A phenylalanine, set where a helix gives way to a loop, was the landmark of the site studied here. The target was a JAB1/MPN/MOV34 metalloenzyme domain-containing protein from Bacteria candidate phyla, and the binder was a 92-residue miniprotein. All structures and binding effects described here were computed, not measured.

Target sequence: MALESAEMKTRKPVEKPIPTGDPKLRVKPVNVVDESDLPIFIHEKTLKEIIAYSRTDKTQELGGVLVGGYYVWKERPYVEIDSYLSARLGEGRSASFTFTHDAWHDIHQRLGDIDTKMLVGWHHTHPTFGCFLSSHDRFIQDNFFNLSWQVALVVDPCRNTLSFFQWRGNDVKDCGFYLVMK

Starting binder: MRELYVTLKLKGLAYIQFMINGDKAKVSLIPPPSKEEIKDLSDEELKEIAREIVEIIRKALKKLFKDEEKLEEFLKENYKRWLNYLRHERDQ

Folding the sequences together gives this model.
Amino acid sequence: MALESAEMKTRKPVEKPIPTGDPKLRVKPVNVVDESDLPIFIHEKTLKEIIAYSRTDKTQELGGVLVGGYYVWKERPYVEIDSYLSARLGEGRSASFTFTHDAWHDIHQRLGDIDTKMLVGWHHTHPTFGCFLSSHDRFIQDNFFNLSWQVALVVDPCRNTLSFFQWRGNDVKDCGFYLVMK
Amino acid sequence: MRELYVTLKLKGLAYIQFMINGDKAKVSLIPPPSKEEIKDLSDEELKEIAREIVEIIRKALKKLFKDEEKLEEFLKENYKRWLNYLRHERDQ
């Protein structure tokens, strides 16, 4: 394999009013939200899409990527998730999910110009066995979602539970989030 | 704001994304090398690939880090990370 010289583009941090301050939006905390946590916002339409997808196959793990932005408002960083790309070429097994090379290539092509869209995290399912990050999931988190603002969403479509996970130092902890509704 | 987000677009389909906070950075490569590209490679060949990735990262970051010693520490950790990843993918 040979990597060619790269064309570098630098993005300055994007200022964007945090959704809790927008009078046109309803924002609901879900699970336990700690003030010291990175705030995670997900649009209701997107979460419904992810849950519906999670229910399409309960015999193996499914996965995909969370798309949106990493923003700052009044010096407080936050993540907003506004779309989802399923890993339709990913490899699901009864108790693991893997982003294959083909899955990554497909996601990259569907994402298009990365300057305007960011991979803010990933999602996968745990049919019947609850919401946590296994050692295999940690390998994925450590290698492909290792920026401090990149999160994980686990959905158990059989127990109808879900949880977000975020970085805390070199470890990953479960956390609450905000549901953004119109 | 103390954090700087940088995206480095490689020709073709690969991207290197990283965030810089003072003298620290984290990096992802998307997409990673394919399993077909690495499944038959020796450990020494995997080390060469990891070194190539690190050299691209070095060239991109040297203008952004002021402390060269901290840049070298980051590059050493990134080398270990990519080498461990490549070994894992080859051996599956």
């Amino acid at each position: 394999m040979a990597l060619e010289s790269a064309e570098m583009k630098t993005r300055k941090p994007v200022e964007k009013p945090i959704p809790t301050g927008d009078p046109k939006l309803r924002v609901k905390p879900v699970n336990v939200v700690d003030e010291s946590d990175l705030p995670i916002f997900i649009h209701e339409k997107t979460l419904k899409e992810i849950i519906a997808y999670s229910r399409t196959d309960k015999t193996q793990e499914l996965g995909g990527v969370l798309v949106g932005g990493y923003y700052v408002w009044k010096e407080r960083p936050y993540v907003e998730i506004d779309s989802y790309l399923s890993a339709r070429l990913g490899e699901g097994r009864s108790a693991s999910f893997t982003f294959t090379h083909d899955a990554w290539h497909d996601i990259h092509q569907r994402l298009g110009d990365i300057d305007t869209k960011m991979l803010v995290g990933w999602h996968h399912t745990h049919p019947t066995f609850g919401c946590f990050l296994s050692s295999h999931d940690r390998f994925i988190q450590d290698n492909f979602f290792n920026l401090s603002w990149q999160v994980a969403l686990v959905v158990d479509p059989c127990r109808n539970t879900l949880s977000f996970f975020q970085w805390r130092g070199n470890d990953v902890k479960d956390c609450g989030f905000y549901l953004v509704m119109k | 704001m103390r954090e700087l987000y940088v995206t480095l677009k490689l020709k073709g389909l690969a991207y290197i994304q990283f965030m810089i906070n003072g003298d620290k950075a984290k990096v992802s490569l998307i997409p990673p090398p394919s399993k077909e590209e690495i499944k038959d490679l020796s450990d020494e060949e995997l080390k060469e690939i990891a070194r190539e990735i690190v050299e691209i990262i070095r060239k991109a970051l040297k203008k952004l880090f002021k402390d060269e010693e901290k840049l070298e520490e980051f590059l050493k950790e990134n080398y270990k990370r990519w080498l461990n990843y490549l070994r894992h993918e080859r051996d599956q």

Each step was built on the parent, the best design up to that point. The starting binder had no reliably modelled position on the target.

Step 1 made the replacement L4->E, which left the binder's predicted hold neither tighter nor looser. Neither leucine nor glutamate in this first-strand position gave a dependable complex, so there were no contacts to interpret. The parent was kept.

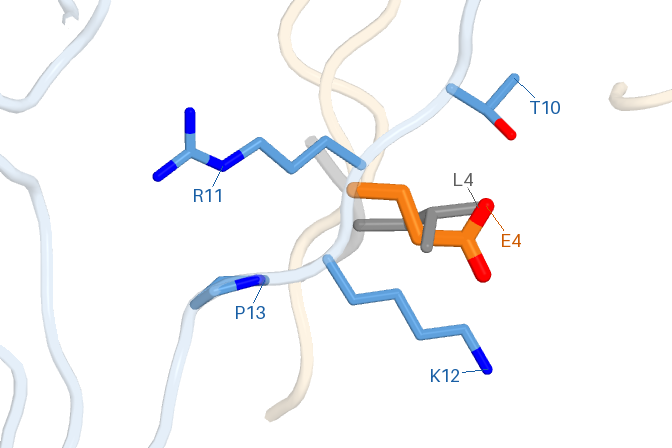
L4->E near target T10, R11, K12 and P13, with the old side chain gray, the new one orange and target residues blue. These views use one predicted model apiece and draw its polar contacts as dashes; the text counts only contacts that most of the models share.

Step 2, K26->R, was predicted to enhance affinity. With lysine in this third-strand position the binder had no settled placement. Arginine hydrogen-bonded to the backbone of target N146 and G169 and rested against W167. Its broad guanidinium group can donate hydrogen bonds in several directions, which probably helped it bridge these loops. R26 was carried forward.

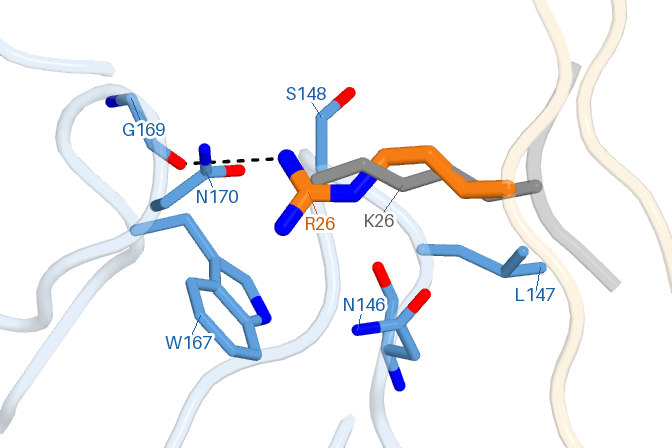
K26->R with target N146, L147, S148, W167, G169 and N170.

In step 3, the P31->E/Y85->F variant performed far better than the parent in the predictions. Position 31, in the third strand, exchanged contact with target W104 for H108. Position 85, in the second helix, stayed against target F139, N143 and F144, a largely aromatic patch that may have preferred a ring without a hydroxyl. Binder Q17 also reached target L147, and R26 gained contacts with N146 and S148. Neither replacement was tested alone, so the credit could not be divided. Both were retained.

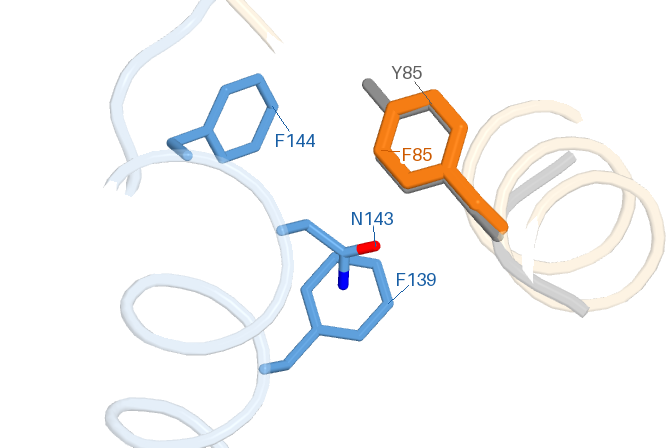
Y85->F with target F139, N143 and F144.

Step 4, E89->D, underperformed the parent in predicted binding. The second-helix glutamate had only grazed target F139, and the shorter aspartate made no lasting contact. Binder R26 lost its hydrogen bond to target N170, and S28 changed partners. Aspartate's poorer fit to helices may have contributed. E89 stayed.

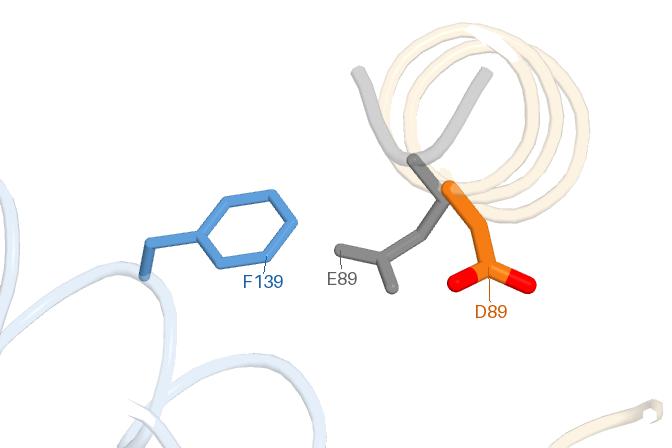
E89->D beside target F139.

Step 5, S28->D, was predicted to give much weaker binding. The third-strand serine had hydrogen-bonded to the backbone of target F144, F145 and N146. Aspartate bonded instead to the N146 and L147 backbone and to Q150, while binder R26 lost its bond to the N146 side chain. A carboxylate cannot donate a hydrogen bond as serine does, and enclosing its charge against this loop was probably costly. Serine was kept.

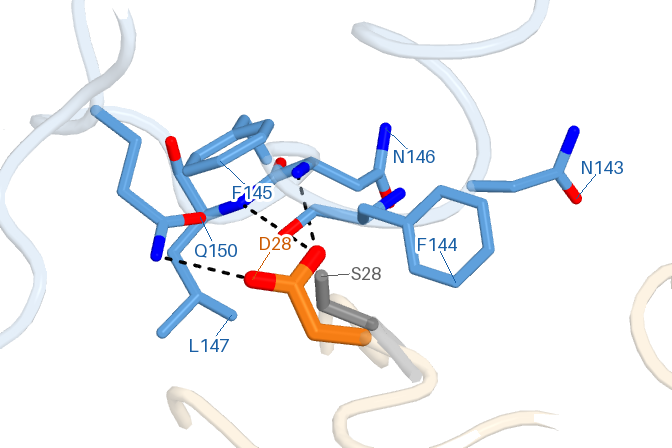
S28->D with target N143, F144, F145, N146, L147 and Q150.

The step 6 mutant, L29->V/E31->G, was expected to bind about as avidly as the parent. Valine preserved the third strand's backbone hydrogen bond to target N143 and its packing on F144, whereas glycine gave up the contact with H108. That contact therefore seemed dispensable, unless the valine offset its loss. Neither replacement was adopted.

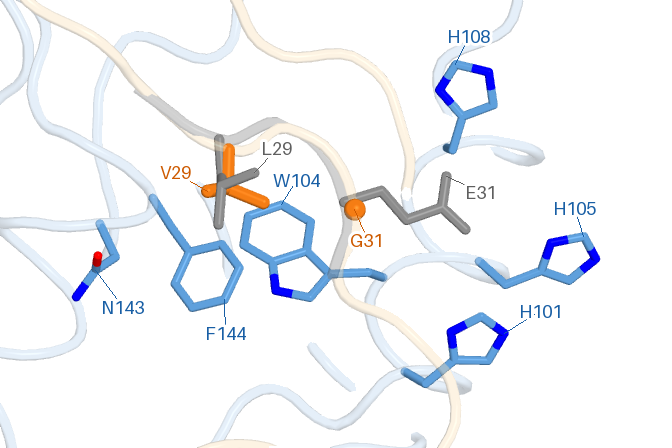
L29->V/E31->G with target H101, W104, H105, H108, N143 and F144.

Step 7 introduced R26->Y, and the modelled hold became far looser. Tyrosine lay against target L147 and S148 but made none of arginine's hydrogen bonds to N146, G169 and N170, and it lost W167. Together with step 2, this suggested that the site rewarded arginine's hydrogen-bonding geometry more than bulk or positive charge alone. R26 remained.

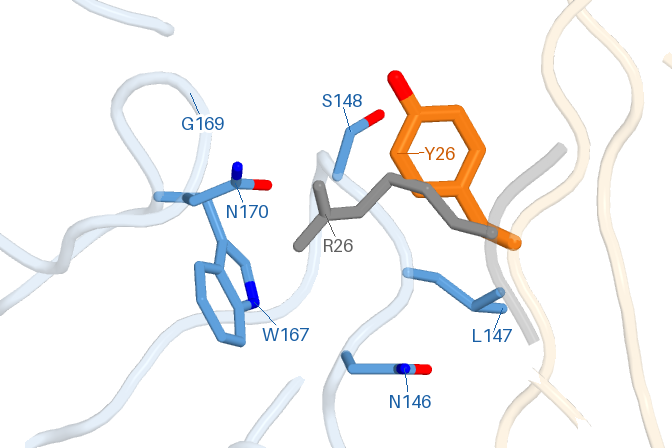
R26->Y with target N146, L147, S148, W167, G169 and N170.

Step 8, E3->K, was predicted to reduce affinity. This loop residue near the binder's amino terminus kept its hydrogen bond to target Y70 and added contact with P13, so the local contacts did not explain the decline. A positive charge may have been unwelcome near the target's basic stretch around R11 and K12. The replacement was dropped.

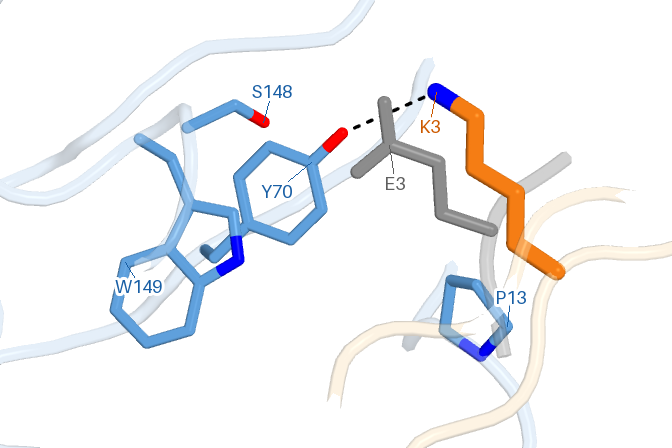
E3->K with target P13, Y70, S148 and W149.

In step 9, the R81->Y variant fared far worse than the parent in the predictions. Arginine had reached from the second helix to hydrogen-bond with the backbone of target D142. With tyrosine, the complex could no longer be modelled with confidence. A long, positive donor plausibly suited the exposed carbonyls at the end of this target helix. R81 was kept.

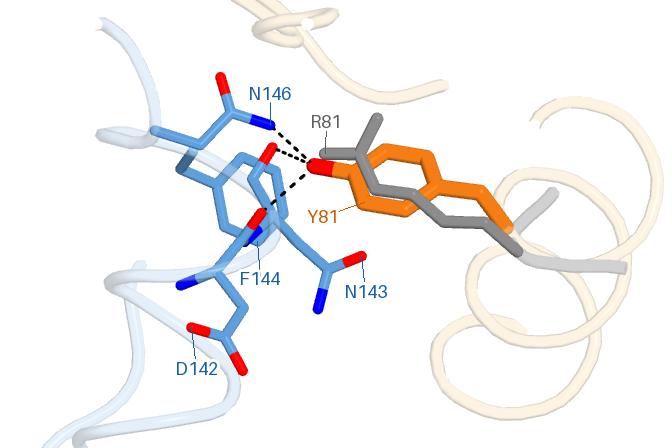
R81->Y with target D142, N143, F144 and N146.

Step 10, H88->E, fell far short of the parent in computed binding. Both side chains touched target F139 from the second helix, but a carboxylate is probably a poorer partner for an aromatic face than a histidine ring is. Farther away, binder Y5 lost its backbone bond to target R11, and binder K11 its salt bridge to target E4. Histidine stayed.

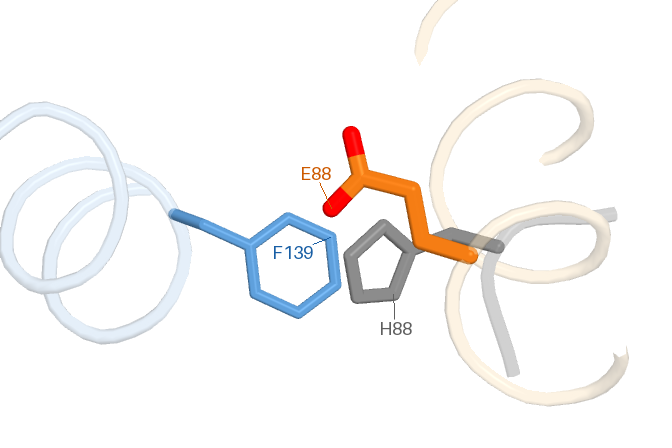
H88->E beside target F139.

The predicted effect of step 11, I30->N/E52->W, was weaker binding. Position 30, in the third strand, kept its backbone hydrogen bond and packing with target H108. Position 52, in the first helix, still touched target L3. These contacts did not account for the loss, and neither the polar asparagine nor the bulky tryptophan could be singled out. Both were discarded.

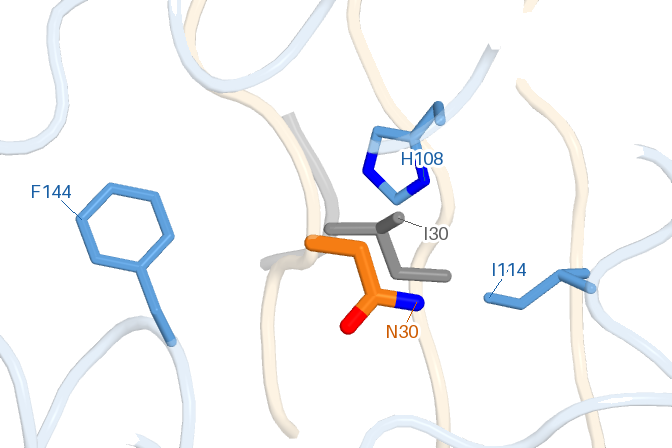
I30->N with target H108, I114 and F144.

The step 12 mutant, S34->K, was expected to bind much as the parent did. Either side chain in this binder loop lay against target H101, suggesting a tolerant position. The salt bridge between binder K11 and target E4 disappeared without evident cost. The parent was unchanged.

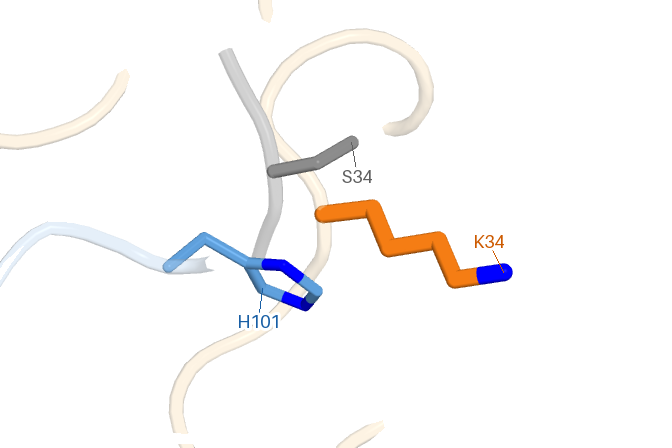
S34->K beside target H101.

Step 13 made the replacement Y5->L, and the predicted hold was neither tighter nor looser. Leucine preserved the first strand's backbone bond to target R11 and its packing on R11 and M118, and it also reached W149. The extra nonpolar contact brought no clear benefit, and the tyrosine stayed.

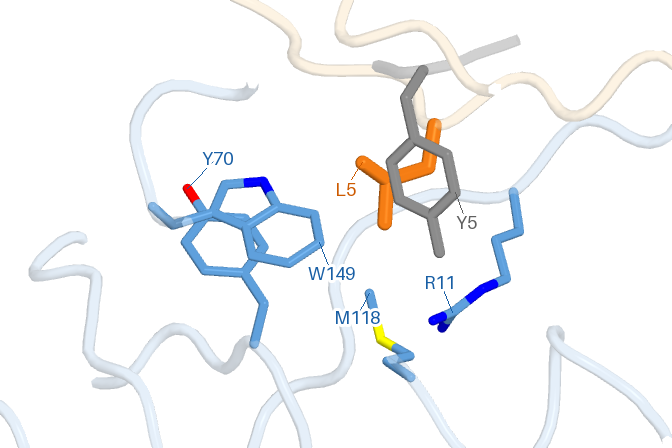
Y5->L with target R11, Y70, M118 and W149.

Step 14, P32->W, was computed to be affinity-neutral. Like proline, tryptophan in this binder loop made a backbone hydrogen bond to target H101 and sat against W104 and F144. It added packing on H101, while binder K11 lost touch with target E4. The large ring seemed to be accommodated without being rewarded, and proline was kept.

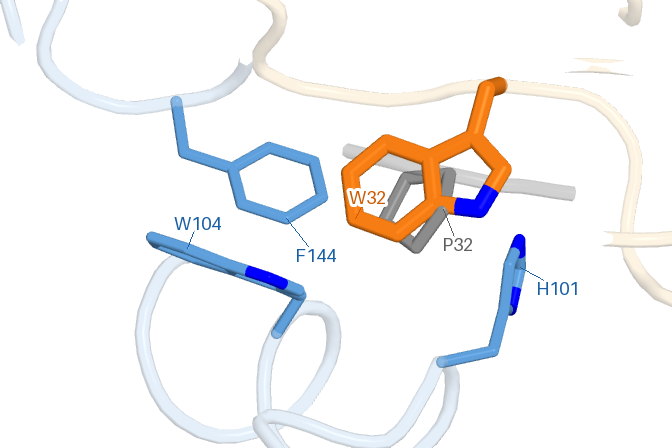
P32->W with target H101, W104 and F144.

In step 15, the R2->L variant was predicted to perform on par with the parent. The arginine, in the binder's amino-terminal loop, had stood near the like charge of target K12, which leucine merely brushed. Any repulsion was probably weak between such flexible side chains. The replacement was not adopted.

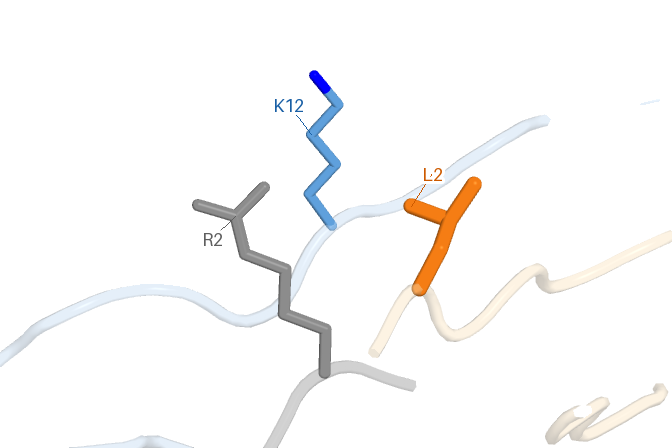
R2->L beside target K12, with the old binder laid onto the new pose.

Step 16, L29->I, outperformed the parent in predicted binding. Isoleucine kept the backbone bond to target N143 and the packing on F144, and added side-chain contact with N143. Branching at the beta carbon suits a strand, but valine has it too and had brought no gain alongside E31->G. Isoleucine may have combined that shape with enough bulk to fill the space. I29 was carried forward.

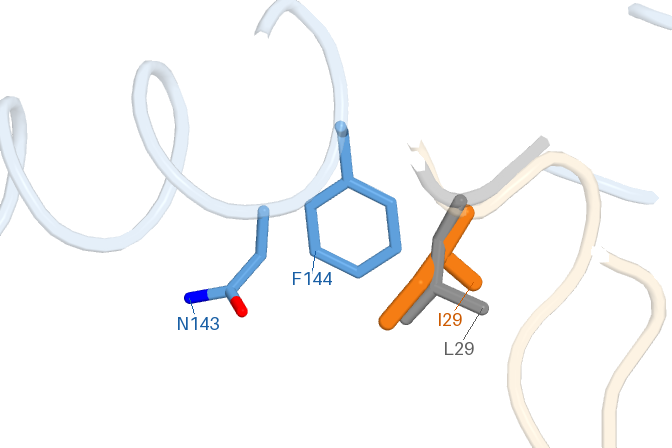
L29->I with target N143 and F144.

The expected effect of step 17, Y5->L on the new parent, was stronger binding. In this parent's model, binder Y5 bonded to the backbone of target E7 and lay against K9, a different strand alignment from that in step 13. Leucine restored the pairing with target R11 and packed on R11 and W149. Binder L4 and V6 gained contact with target T10, and binder M19 with target Y70. A replacement that had been neutral earlier thus helped here, perhaps by settling the strand's register. L5 was retained.

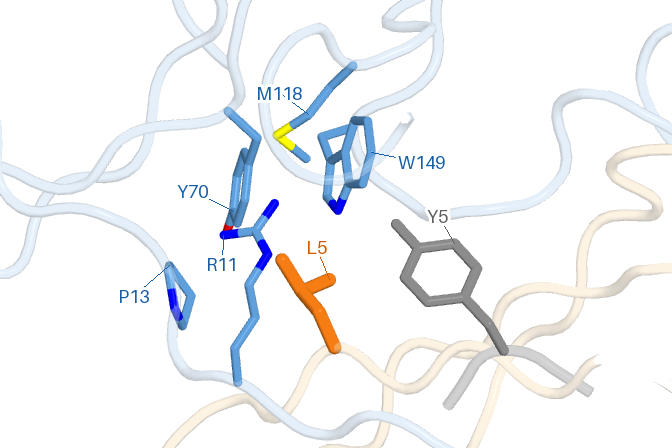
Y5->L with target R11, P13, Y70, M118 and W149, with the old binder laid onto the new pose.

The best design carried Y5->L/K26->R/L29->I/P31->E/Y85->F. It had a confidently modelled interface and was predicted to bind far better than the starting binder.

Final binder: MRELLVTLKLKGLAYIQFMINGDKARVSIIEPPSKEEIKDLSDEELKEIAREIVEIIRKALKKLFKDEEKLEEFLKENYKRWLNFLRHERDQ

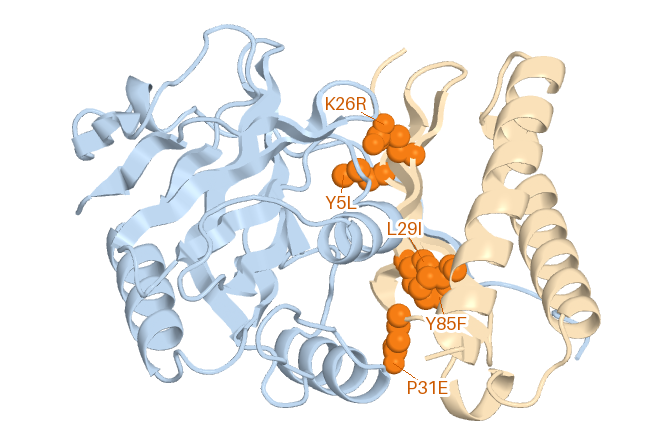
The whole final complex, with the target pale blue, the binder pale orange and the side chains that differ from the start as orange spheres.

The predictions favored, above all, a close fit to the target segment from F139 to Q150. From the binder's third strand, this meant arginine at 26 to bridge target N146, G169 and N170, a small neutral hydrogen-bonding residue at 28, and isoleucine at 29 against target F144. From the second helix, it meant arginine at 81 for the backbone of target D142 and rings at 85 and 88 against F139, although the phenylalanine at 85 was never tested alone. The first strand paired with target E7 to R11, with leucine at binder position 5 beside target W149.

The predictions disfavored acidic residues at binder positions 28 and 88, tyrosine at 26 or 81, and, less severely, lysine at 3, aspartate at 89 and the I30->N/E52->W pair. Binder positions 2, 32 and 34 tolerated the replacements tried, and additional contact alone did not reliably improve predicted binding.